The target is the ELMO domain of human engulfment and cell motility protein 3. The site considered here is a largely helical surface on which aromatic and aliphatic side chains lie among polar and acidic ones.

Target sequence: EQREQLQVLRQAAFEVEGESSGAGLSADRRRSLCAREFRKLGFSNSNPAQDLERVPPGLLALDNMLYFSRNAPSAYSRFVLENSSREDKHECPFARGSIQLTVLLCELLRVGEPCSETAQDFSPMFFGQDQSFHELFCVGIQLLNKTWKEMRATQEDFDKVMQVVREQLARTL

The starting design, a helical minibinder of 90 residues: SKKDELKTIIESFVEDQYAAMRALRRVDPDNKEEVERVRDAGKRTALNYLNMVEEVGRQSSDPEVQEIVEEFRKEYRLASKILDLIAEQL

All complexes described here are modeled, and all binding outcomes are predicted from them rather than measured. Each variant is made from, and compared with, the best design so far, called the template. The starting design fills this role first; its placement on the target is too uncertain for contacts to be assigned.

According to the prediction, E75G, in helix 3, makes the binder no better or worse at holding the target. Glycine removes a negative charge and loosens the backbone, but the complex remains poorly defined. The template is retained.

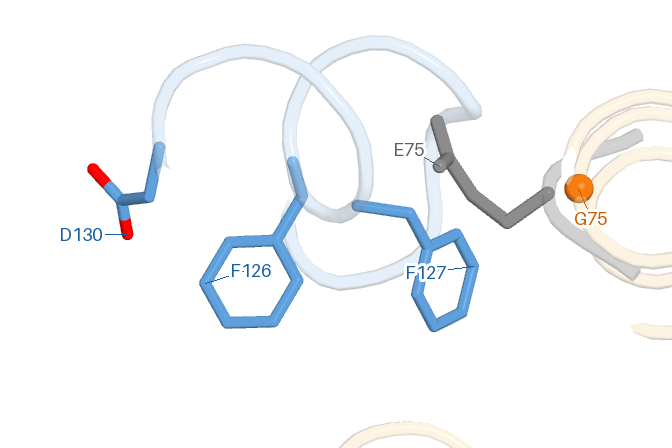
E75G near target Phe126, Phe127 and Asp130, with the old side chain in gray, the new residue in orange and target residues in blue. These views use one predicted model apiece and draw its polar contacts as dashes; the text follows the consensus of the predictions, so the two can differ.

After Y18L, in helix 1, the binder is expected to hold the target more loosely than the template does. An aromatic phenol gives way to a smaller, wholly nonpolar side chain. Neither design has a reliable placement, so contacts cannot explain the loss, and the mutation is dropped.

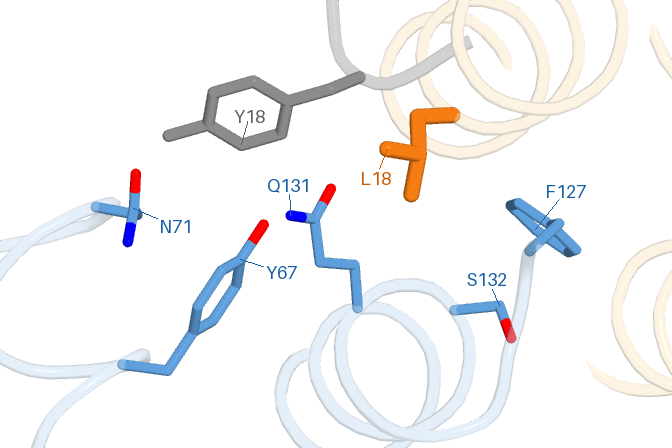
Y18L with target Tyr67, Asn71, Phe127, Gln131 and Ser132.

E75R is computed to be binding-neutral. Reversing the charge at this helix 3 position leaves the complex as uncertain as removing it does, which suggests that the acid alone is not the obstacle. The template stands.

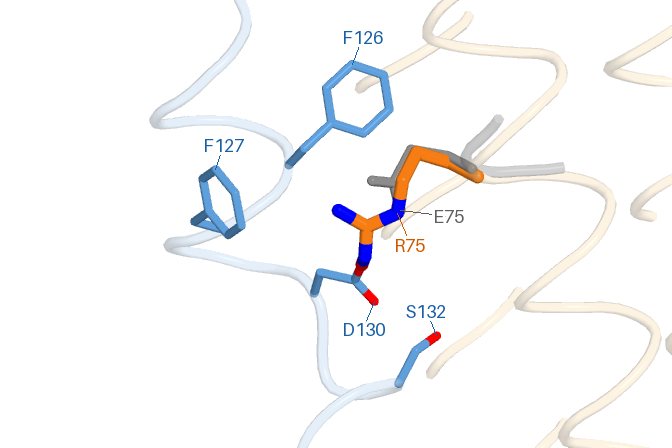
E75R with target Phe126, Phe127, Asp130 and Ser132.

K7W in helix 1 and I86K in helix 3 together make the binder worse at holding the target in the prediction. One trades a charge for a bulky ring, and the other puts a charge in place of a hydrocarbon. With no dependable complex, the loss cannot be traced to either, and neither is kept.

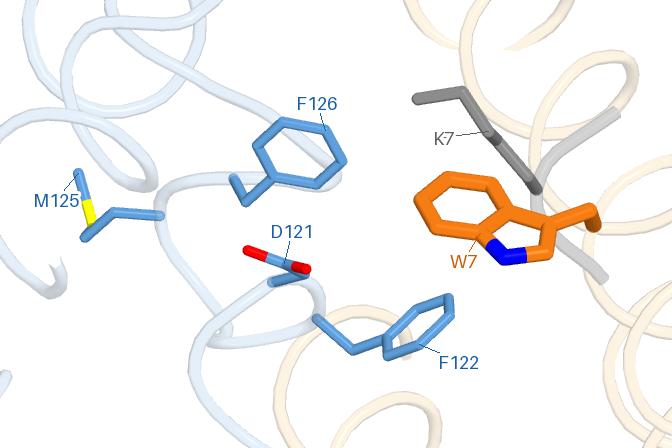
K7W with target Asp121, Phe122, Met125 and Phe126.

With K7L and R25H in helix 1 and E67V in helix 3, the modeled hold is looser than the template's. All three replace charged side chains with shorter, largely neutral ones. The binder's position stays unresolved, as does the cause, and the variant is set aside.

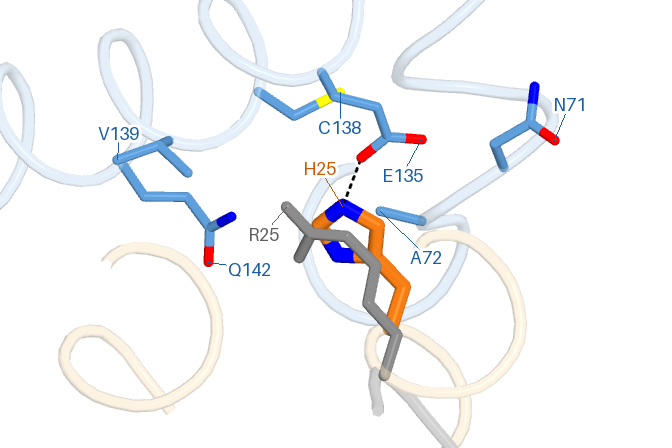
R25H with target Asn71, Glu135, Cys138, Val139 and Gln142.

The combination of K3M in helix 1 with I68M and E71Y in helix 3 is a predicted loss for binding. It adds nonpolar surface at the expense of charge, yet yields no settled interface to interpret. The template is unchanged.

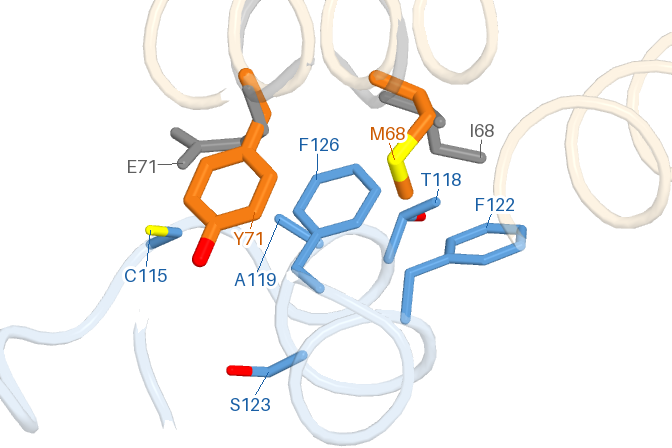
I68M and E71Y with target Thr118, Ala119, Phe122, Ser123 and Phe126.

M21Q in helix 1, with L85Y and Q89L in helix 3, leaves the binder's predicted ability to hold the target about the same. Two positions become more polar and one less so, without fixing an orientation. Small effects cannot be told from offsetting ones, and none of the mutations is retained.

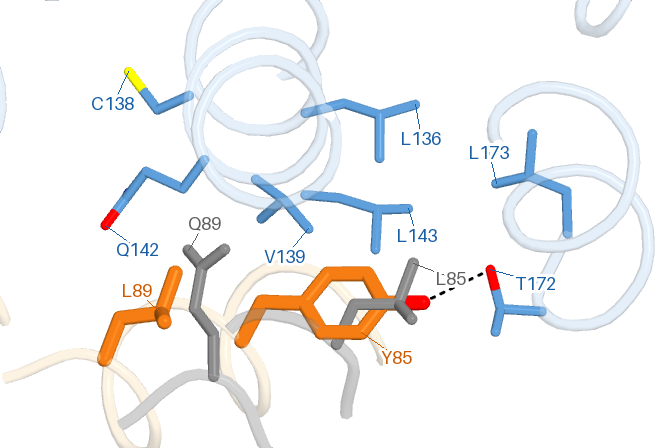
L85Y and Q89L with target Val139, Gln142, Leu143 and Thr172.

After I82Y, in helix 3, the binder is computed to hold on more loosely than the template does. Tyrosine may be too large or too polar for the place of a compact isoleucine, although no trustworthy contacts are available to test this. Isoleucine stays.

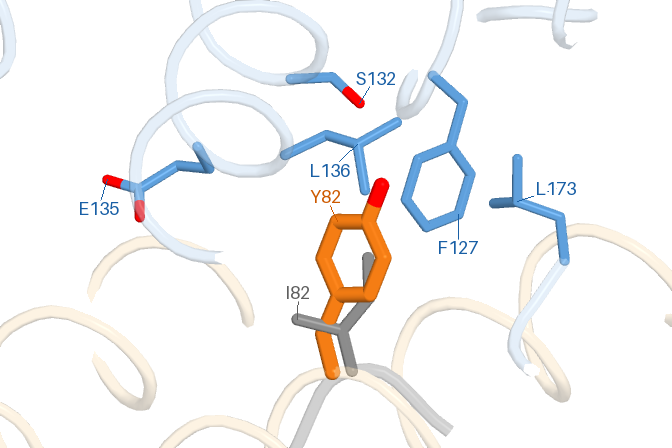
I82Y with target Phe127, Ser132, Glu135 and Leu136.

Pairing E75R with L78F, both in helix 3, is a modeled loss for binding. Because E75R alone is neutral, the phenylalanine is the likelier cause, by itself or together with the arginine. Its rigid ring may be harder to accommodate than leucine, but the geometry remains uncertain. The pair is discarded.

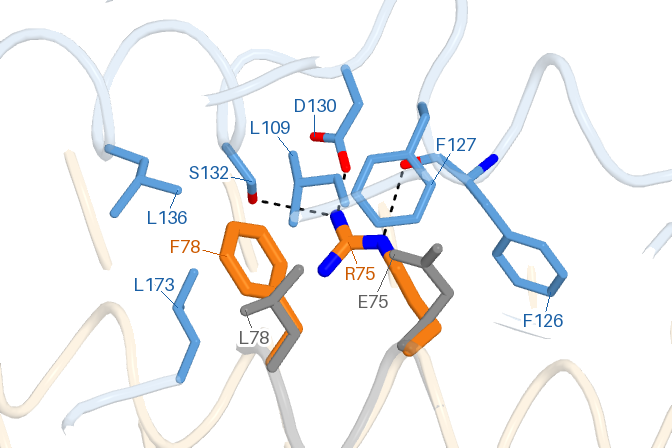
E75R and L78F with target Leu109, Phe126, Asp130, Ser132 and Leu136.

According to the prediction, Y18N in helix 1 and E75Q in helix 3 make the binder far better at holding the target. The complex now has a defined arrangement. Binder Asn18 rests against target Gln131 and shares a backbone hydrogen bond with it, while binder Gln75 lies against target Phe126.

A small amide plausibly suits the polar surroundings of target Gln131 better than either tyrosine or leucine. Glutamine, in turn, keeps the reach of glutamate without bringing a charge against an aromatic ring, something neither glycine nor arginine offers. Neither mutation is tested alone, so the credit belongs to the pair. This variant becomes the template.

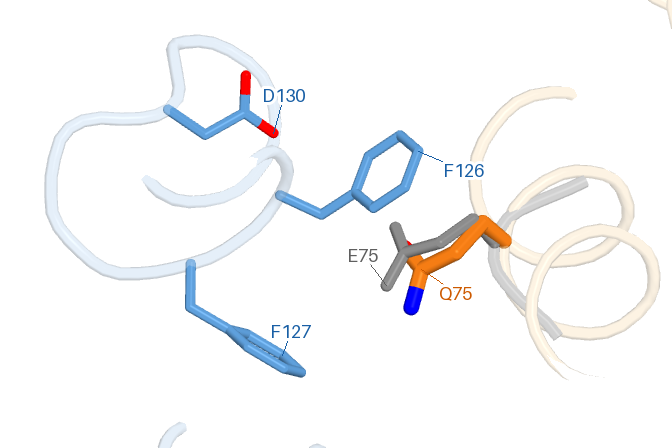
E75Q with target Phe126, Phe127 and Asp130.

After L6W and N18S in helix 1 and I82Q in helix 3, the binder is expected to hold on far more loosely than the template does. Binder Trp6 presses against target Phe122, which leucine only grazes. Binder Ser18 preserves the backbone hydrogen bond with target Gln131 but loses the packing. Binder Gln82 stays against target Ser132 and hydrogen-bonds to its backbone and side chain, but gives up isoleucine's contact with target Leu136.

The changes spread. Binder Lys3 gains a salt bridge to target Asp121 and contact with Phe122, and binder Lys7 shifts from target Phe122 to Met125. Binder Met21 and Leu78 part from target Ser132 and Leu109, respectively. The new interactions apparently fail to repay the lost packing, although no single mutation can be blamed. All three are dropped.

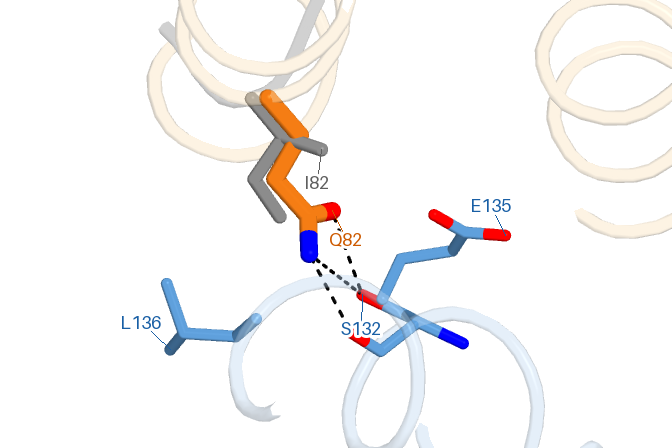
I82Q with target Ser132, Glu135 and Leu136.

I82L, in helix 3, is a predicted gain for binding. Leucine keeps isoleucine's contacts with target Ser132 and Leu136 and also reaches Glu135, while binder Leu78 loses touch with target Leu109. Leucine and isoleucine are isomers, so the advantage probably lies in shape: branching farther from the backbone redistributes the bulk and also suits a helix better. Taken with the tyrosine and glutamine variants, this suggests a preference for a medium-sized aliphatic group. I82L joins the template.

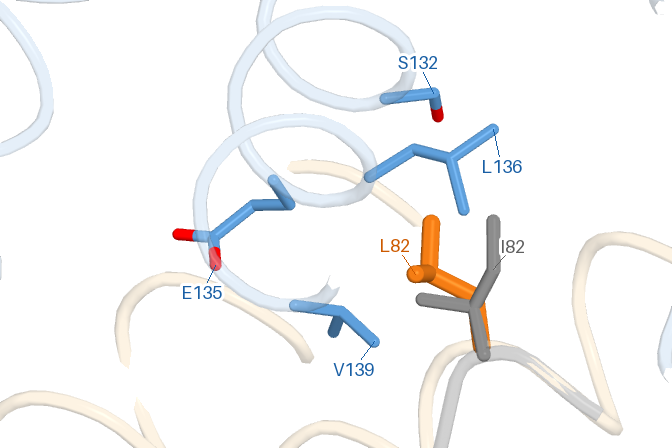
I82L with target Ser132, Glu135, Leu136 and Val139.

In the model, K74A and K81D, both in helix 3, make the binder neither better nor worse at holding the target. Binder position 74 has no persistent partner as lysine or alanine. Binder Lys81 lies against target Thr172, which the shorter aspartate scarcely reaches. Elsewhere, binder Lys3, Ile10 and Phe13 pick up contacts with target Thr118, Met125 and Phe126, respectively. These may offset the loss, or the lysine contact may matter little. Neither mutation is carried forward.

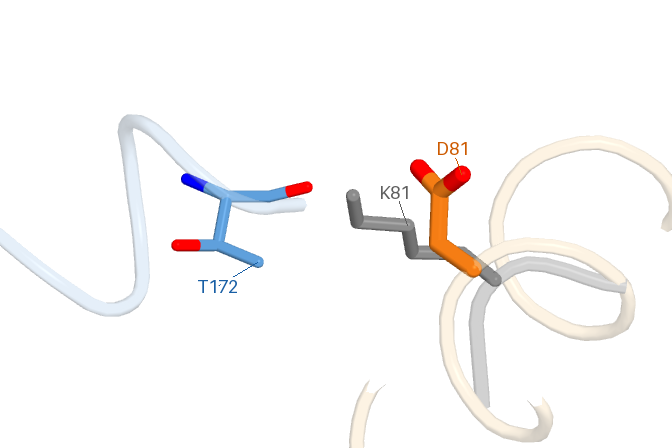
K81D with target Thr172.

With K7R and M21Y in helix 1 and E71M in helix 3, the binder is predicted to hold on more tightly than the template does. Binder Arg7 keeps lysine's contact with target Phe122, extends to Met125 and forms a salt bridge with Asp121. Binder Tyr21 covers target Gln131, Ser132 and Glu135, as methionine does, and adds a hydrogen bond to Ser132. At binder position 71, glutamate's contact with target Ser123 is exchanged for methionine's with Ala119, Phe122 and Phe126. Binder Ile10 also meets target Met125, and binder Val14 meets target Gln129 and Asp130.

Arginine and tyrosine thus add polar interactions while preserving packing, and flexible, uncharged methionine seems well matched to the aromatic patch. Their separate contributions are unknown, and all three are kept.

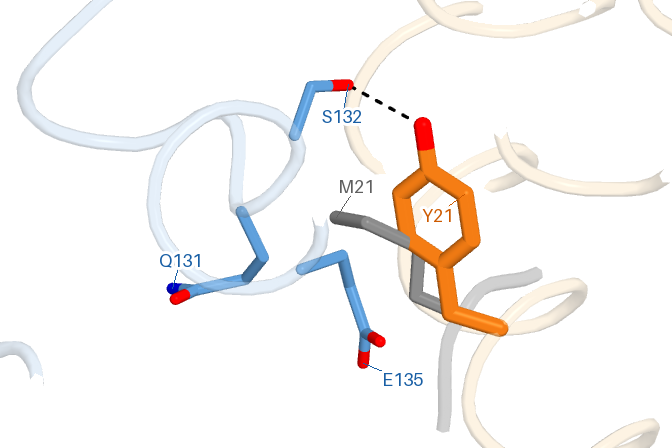
M21Y with target Gln131, Ser132 and Glu135.

This last variant is the best of the series, differing from the start by K7R, Y18N, M21Y, E71M, E75Q and I82L. Its predicted binding is far better than that of the starting design, and its interface is modeled with confidence.

Final sequence: SKKDELRTIIESFVEDQNAAYRALRRVDPDNKEEVERVRDAGKRTALNYLNMVEEVGRQSSDPEVQEIVEMFRKQYRLASKLLDLIAEQL

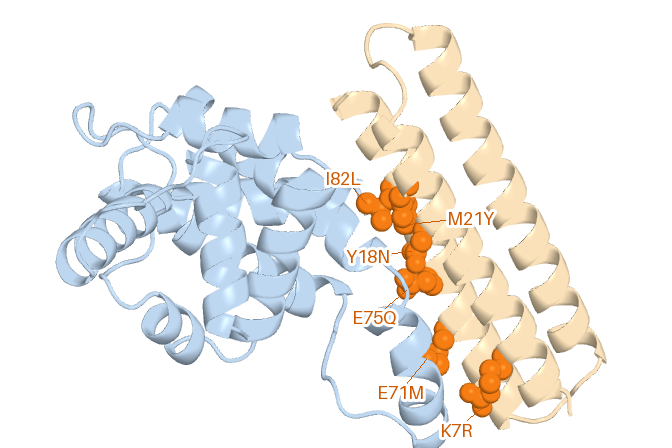
The whole final complex, with the target in pale blue, the binder in pale orange and the side chains that differ from the start as orange spheres.

The predictions favor a binder that presents helices 1 and 3 to the target and matches the chemistry of each region it meets. The nonpolar patch of target Phe122, Met125 and Phe126 is covered by the hydrophobic side chains of binder Ile10, Ile68, Met71 and Phe72. At its edges, the favored side chains can both pack and make a polar bond: binder Arg7 pairs with target Asp121, and binder Gln75 lies on target Phe126 while hydrogen-bonding to Asp130.

The polar stretch from target Gln129 to Ser132 is best served in these models by a small amide at binder position 18, which bonds to the backbone of target Gln129 and Gln131, and by a hydrogen-bonding ring at binder position 21. Farther along, leucine is preferred at binder position 82, against target Leu136. Around it, binder Arg25 forms a salt bridge with target Glu135, binder Ile86 and Leu85 rest on target Glu135 and Val139, respectively, and binder Gln89 hydrogen-bonds to target Gln142.

Of the retained mutations, only I82L is tested alone; the others are favored as groups. The predictions argue against leucine at binder position 18, tyrosine at 82 and probably phenylalanine at 78. More tentatively, they discourage trading existing packing for hydrogen bonds, and favor polar interactions that are added with the packing left intact.